# Fitting a minibinder to the helices of ribosomal protein uL29

A helical surface that mixes oily and charged side chains poses an awkward chemical problem. A binder has to cover the leucines and phenylalanine without stranding nearby arginines, lysines and acids away from water or a partner. The target here was large ribosomal subunit protein uL29 from the Parcubacteria group, and the binder was a 91-residue helical miniprotein. All structures and outcomes described here were predicted by a model, not measured in experiments.

Target sequence: MKNKELKVKTDQELELSLKEFREKLRKLNFDLAEKKLKNVGEISESRKTIARILTLFRQRAKEGQVLLRKNASEGQAILNKQHGKK

Starting binder: SELLEEMEEFVDKLNEALEEKRKENFELLMKETGGKYEDEIKEFLEEHIYINIITIAKKVAEGKIKTVKELKEEIKKNSEERAKEFLKEIQ

At the start, the binder's second helix lay across target L54, F57 and A61. Its first helix covered target L68 to A72, and its third paired charges with target E15, K19 and R26. A script chose the binder mutations, and each trial was compared with the best design so far, called the reference.

## The central helix and its neighbors

Trial 1 combined L4->M, L14->E and Y50->Q. L4 had rested on target A72 and Q76, L14 grazed L68, and Y50 lay against F57, R58 and A61, hydrogen-bonding to R58. The variant was expected to be a much weaker binder. No reliable pose emerged, though losing the ring plausibly left a hydrophobic patch uncovered.

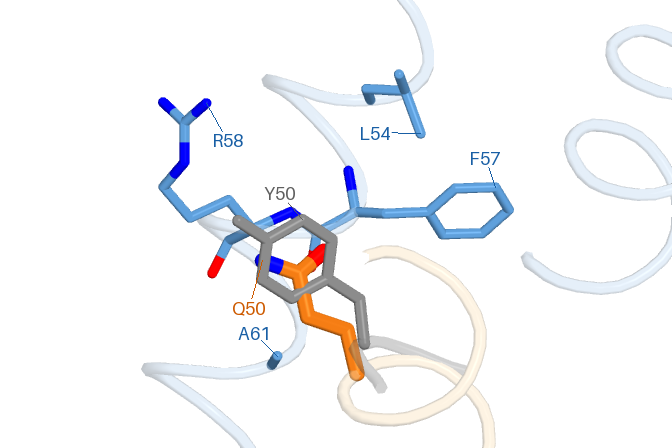
Y50->Q overlaid on the earlier pose beside target L54, F57, R58 and A61, with the old side chain gray, the new one orange and target residues blue. Throughout, dashed lines are the polar contacts of just the one model drawn; the text goes by what most predictions agree on, which may be fewer bonds.

Trial 2 made K58->P and I90->F. K58 had formed a salt bridge with target D11, while I90 had no steady partner. A weaker binder was predicted, and its placement was uncertain. Proline removes the charge and disrupts helices, either of which could have mattered.

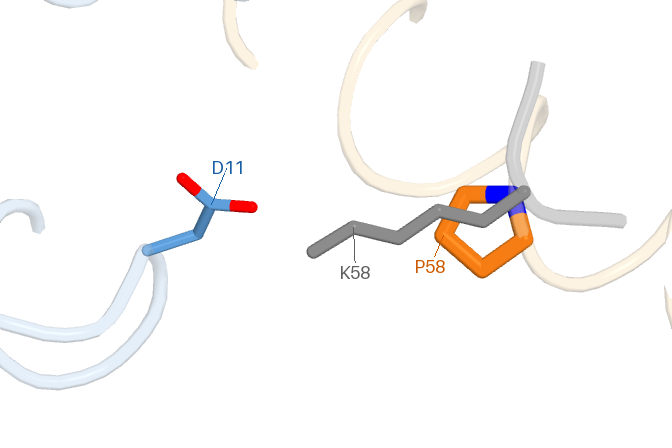
K58->P near target D11.

Trial 3 paired L3->E, at a position without lasting contact, with E47->Y. E47 had touched target L18 and L54 and formed a salt bridge with R22. This design was expected to be a stronger binder and became the reference. Y47 kept those neighbors without the bridge, and E3 stayed free. A ring may suit the leucines better than an acid does, although neither mutation was tested alone.

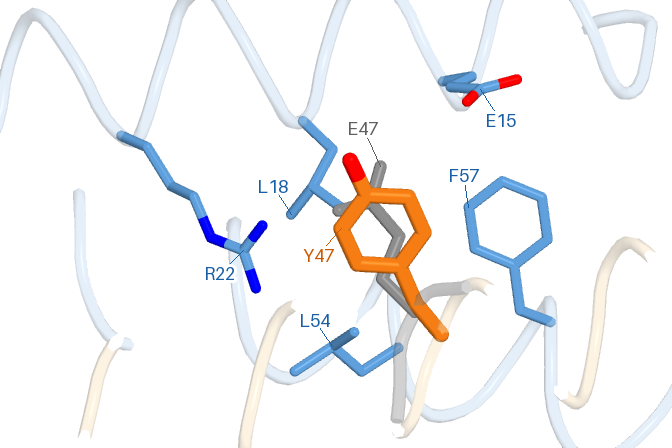
E47->Y among target E15, L18, R22, L54 and F57.

Trial 4 introduced Y47->D and H48->N. Y47 had covered target L18, R22 and L54, whereas H48 made no regular contact. The prediction was a far weaker binder, with no trustworthy pose. A short acid probably sat poorly among the leucines.

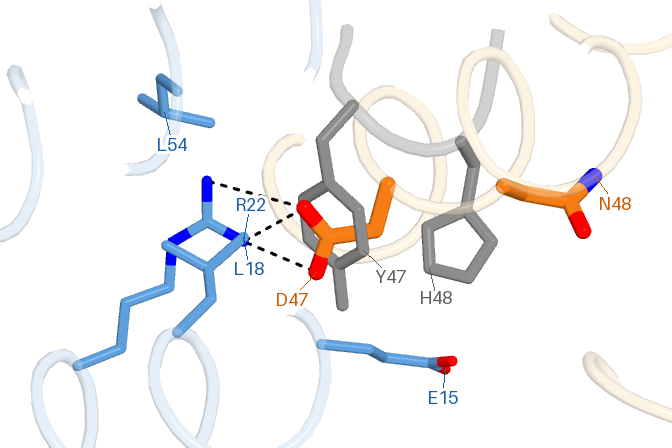
Y47->D and H48->N near target E15, L18, R22 and L54.

Trial 5 tried L4->P, E8->R and E40->K, none at a position with a steady contact in this reference. It was expected to be a weaker binder. The pose shifted, and only P4 brushed the target, at Q76. The contacts explained little, but proline may have frayed the helix, and added positive charge may have repelled the arginine-rich target.

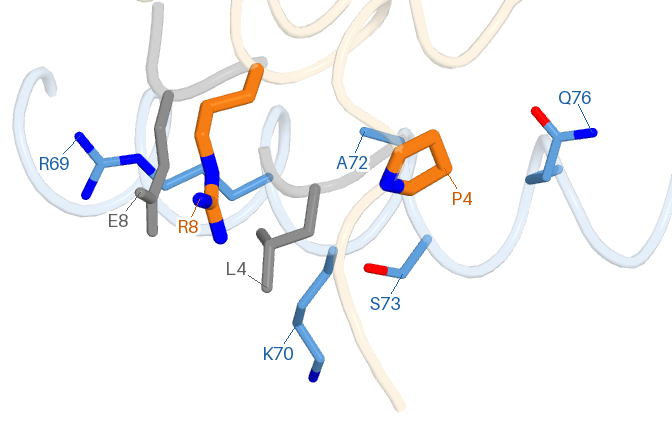
L4->P and E8->R beside target R69, K70, A72, S73 and Q76.

Trial 6 brought together Y50->A, K58->G and A61->K. Y50 had packed against target F57, R58 and A61, K58 had paired with D11, and the binder's own A61 had been free. Predicted binding was much weaker, and the model could not settle on a pose. Removing both a ring and a salt bridge was the likely cause.

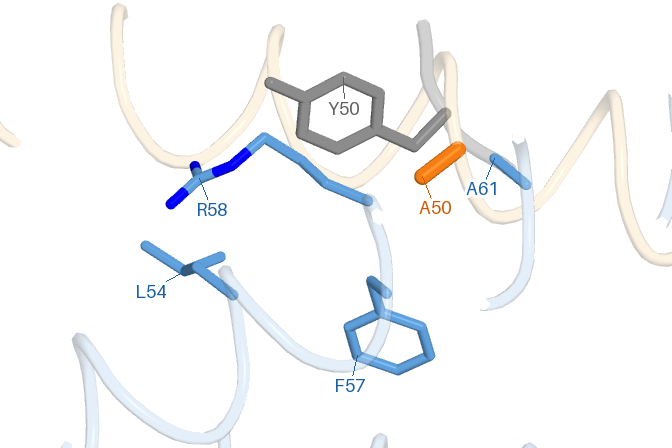
Y50->A facing target L54, F57, R58 and A61.

## Around target L68 and F57

Trial 7 coupled H48->N, still without a partner, to V60->I, where valine had touched target L68. The variant was expected to bind about as well as the reference, which stayed in place. I60 kept that contact in a shifted pose. The tolerance of N48 here suggested that D47 had been the main problem in trial 4.

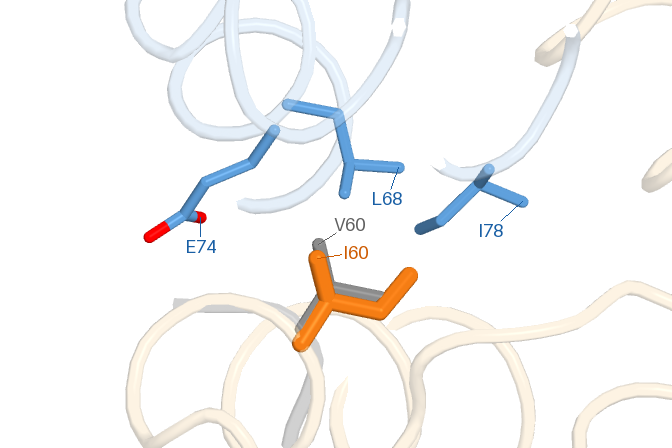
V60->I near target L68, E74 and I78, with the old binder overlaid on the new pose.

Trial 8 made L4->F and Y50->F. L4 had lacked a stable contact, and Y50 had covered target F57, R58 and A61. The model pointed to a weaker binder. F50 kept the same neighbors and F4 skimmed N71, so the contacts gave no clear reason. The missing tyrosine hydroxyl was one candidate.

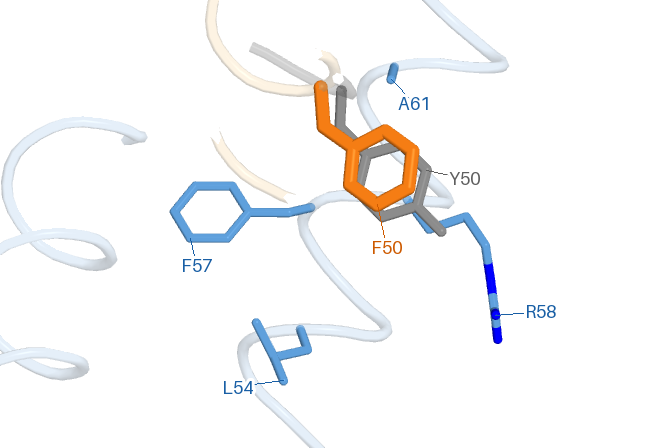
Y50->F against target L54, F57, R58 and A61.

Trial 9 joined V11->I to E40->D. V11 had leaned on target L68 and R69, and E40 had no fixed partner. The result was expected to be a stronger binder, so both mutations were kept. I11 held the same contacts, and D40 showed no steady one. As the pose shifted, binder E8 paired with target R69 and binder Y47 hydrogen-bonded to E15. Those links also appeared in trial 7, so fuller packing by isoleucine may have contributed.

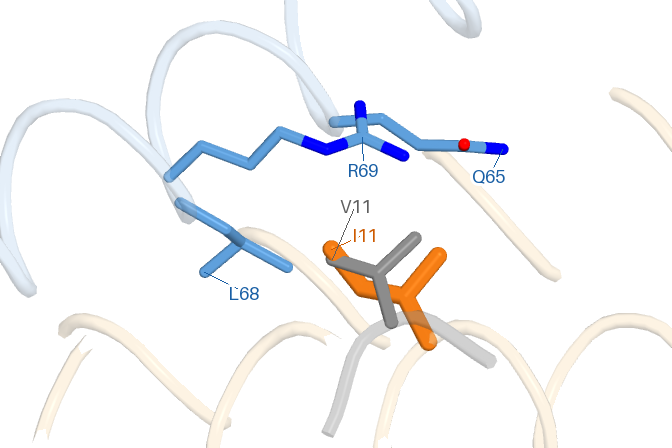
V11->I beside target Q65, L68 and R69.

Trial 10 tested E43->A with Y50->F. E43 had bridged to target R22 and touched L54, while Y50 lay on F57, R58 and A61. Again the variant was expected to be a weaker binder. A43 kept only L54, and F50 traded R58 for D11 and R60. Either the lost bridge or the displaced ring could have been responsible.

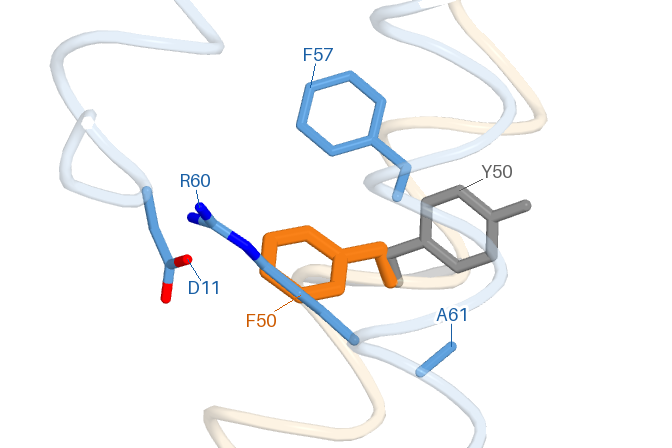
Y50->F near target D11, F57, R60 and A61, with the old binder overlaid on the new pose.

## The charged borders

Trial 11 made L4->E, E8->D and Y47->E. L4 had touched target R69, and E8 had formed a salt bridge with it. Y47 had contacted L18, L54 and F57 and hydrogen-bonded to E15. Weaker binding was predicted. E4 hydrogen-bonded to target S73, D8 kept its bridge, and E47 gained one to R22. However, E47 also sat close to target E15, and that repulsion may have outweighed the gains.

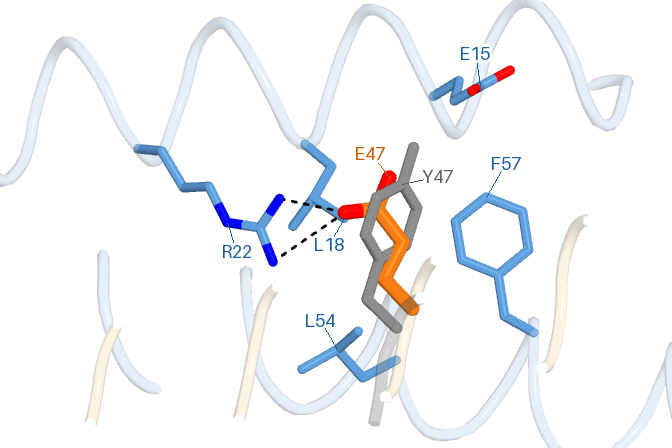
Y47->E among target E15, L18, R22, L54 and F57.

Trial 12 combined E3->D, E8->R and E43->Q. E3 had touched target A72, E8 had paired with R69, and E43 had met R22 and L54. Expected binding was essentially unchanged, and the reference stood. D3 and R8 lost contact, and Q43 only brushed the target. In the shifted pose, binder D12 took over R69 and binder D40 took over R22, which probably compensated.

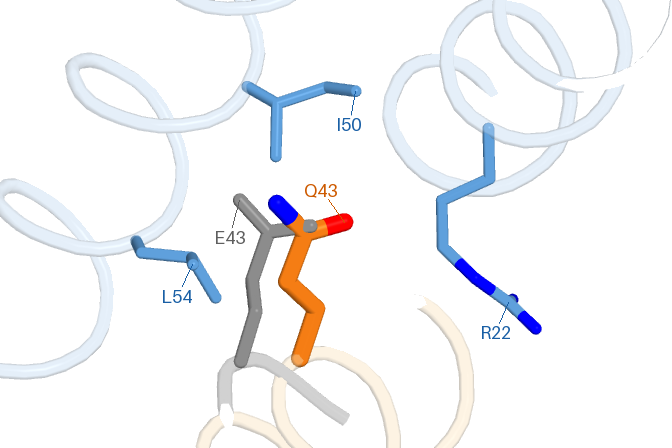
E43->Q near target R22, I50 and L54.

Trial 13 paired S1->G with K58->L. S1 had grazed target A72 and S73, and K58 had bridged to D11. This variant was expected to be a far weaker binder. G1 made no steady contact, and L58 instead touched target H83 and K85. Since leucine suits helices well, the lost charge pair seemed a likelier cause than backbone disruption.

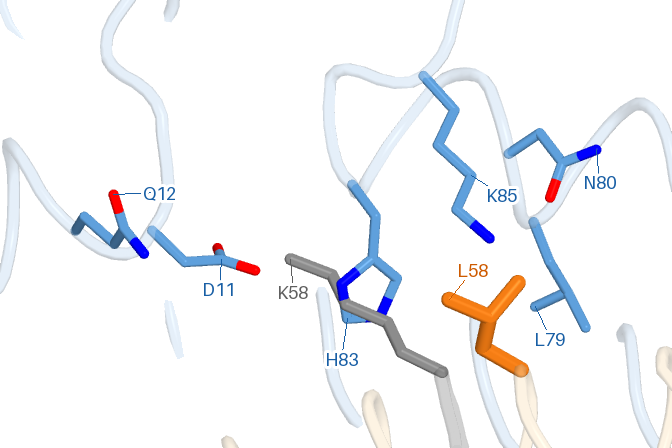
K58->L with target D11, Q12, L79, N80, H83 and K85.

Trial 14 introduced K13->E, K72->N and R82->K. Only R82 had a regular partner, forming a salt bridge with target E15. A stronger binder was expected, and this became the reference. K82 preserved the bridge, while E13 and N72 stayed clear. Elsewhere, binder E3 and T67 reached target A77 and N80. Lower positive charge may have helped against this basic target, but no single mutation could be credited.

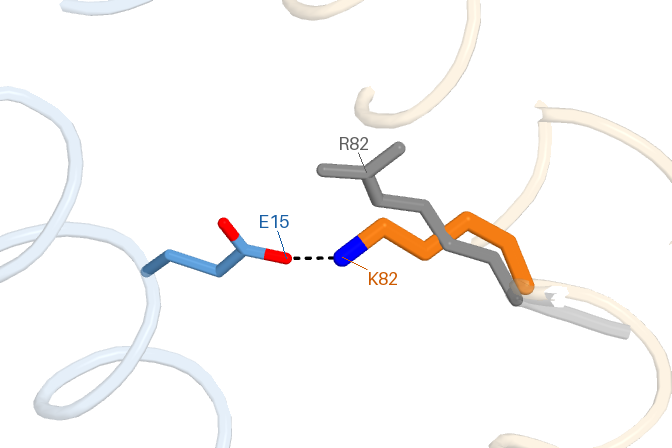
R82->K beside target E15, with the old binder overlaid on the new pose.

## The target's tail and the edges of the site

Trial 15 made E8->Y, E9->L and F86->W. E8 had paired with target R69, E9 had skimmed H83, and F86 had rested on R22. The design was expected to be a much weaker binder. The pose moved, Y8 and L9 found no stable partners, and W86 only grazed R22. Trading two acids for hydrophobic residues probably hurt, though trial 12 had tolerated losing E8.

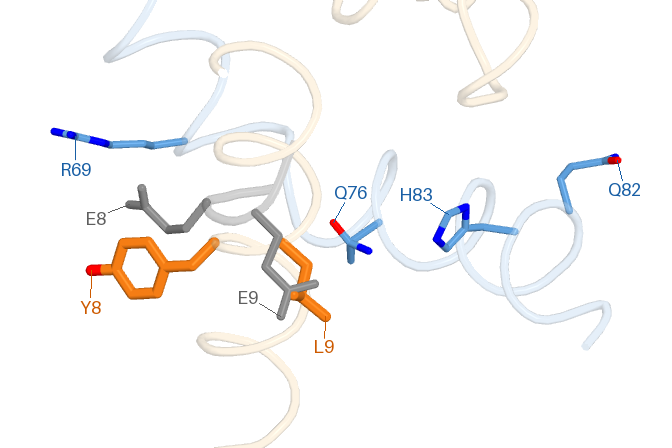
E8->Y and E9->L near target R69, Q76, Q82 and H83.

Trial 16 tried L4->K, E9->K and Y47->A. L4 had touched target R69 and E9 had brushed H83, while Y47 packed on L18 and F57 and hydrogen-bonded to E15. The prediction was a stronger binder, and all three mutations carried forward. K4 settled on target A72 and S73, K9 approached the like-charged K81, and A47 lightly touched L18 and L54. Binder F10 and Y37 gained target I78 and R26. The gain was hard to explain, but position 47 apparently did not need a ring.

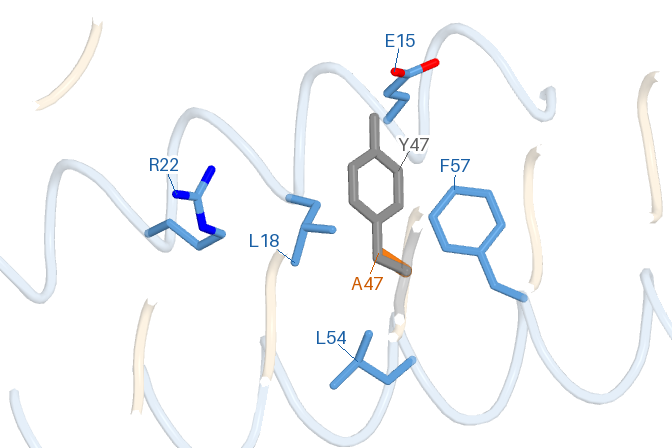
Y47->A among target E15, L18, R22, L54 and F57.

Trial 17 coupled V60->L with K69->T. V60 had packed on target L68 and made a backbone hydrogen bond to Q76, while K69 was free. The variant was expected to be a weaker binder. L60 kept L68 but lost that bond, and binder E3 slipped off target G75 and A77. Leucine's shape may have unsettled the target's tail.

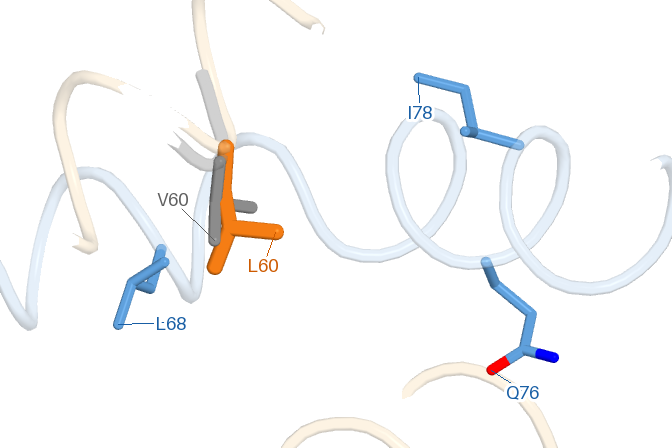
V60->L beside target L68, Q76 and I78.

Trial 18 made D40->Q, E46->D and A61->N. D40 had bridged to target R22 and R26, E46 grazed L54, and binder A61 skimmed L67, N71 and Q76. Predicted binding was weaker. N61 packed on target L67 and hydrogen-bonded to N71, but Q40 and D46 had no steady contacts. The lost arginine pairing was the likeliest cost.

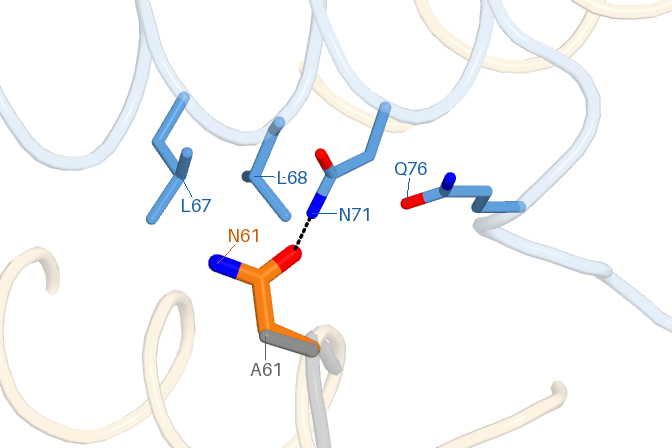
A61->N near target L67, L68, N71 and Q76.

## What the target asks of a binder

The best design came from trial 16. It carried L3->E, L4->K, E9->K, V11->I, K13->E, E40->D, Y47->A, K72->N and R82->K. With a confidently modelled interface, it was expected to be a much stronger binder than the start.

Final binder: SEEKEEMEKFIDELNEALEEKRKENFELLMKETGGKYEDDIKEFLEAHIYINIITIAKKVAEGKIKTVKELNEEIKKNSEEKAKEFLKEIQ

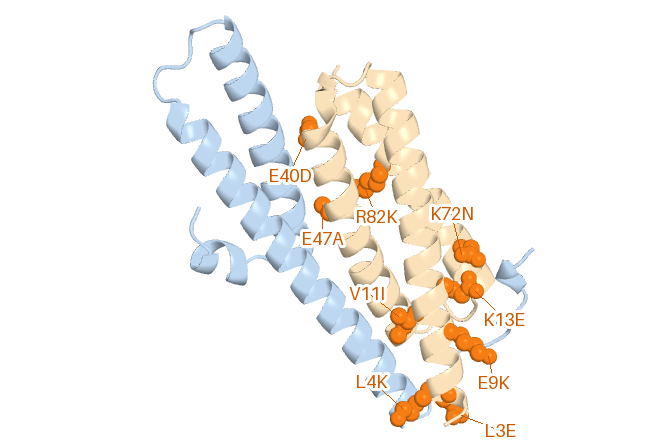
The final complex, with the target pale blue, the binder pale orange and side chains that differ from the start shown as orange spheres.

Because mutations always came in groups, these lessons are inferences. The predictions favored a hydrophobic center, with binder Y50, I51 and I54 covering the patch around target F57 and A61. Binder M7, I11 and a beta-branched residue at 60 covered target L68.

Around that center, they favored matched charges. Binder K58 faced target D11, and K82 faced E15. Binder D40 and E89 met target R22 and R26, while E8 met R69, although nearby acids could sometimes stand in for one another. Binder position 47 did best with a neutral side chain, even a small one.

The predictions argued against an acid at binder position 47, prolines within the helices, and replacing either Y50, even with phenylalanine, or K58.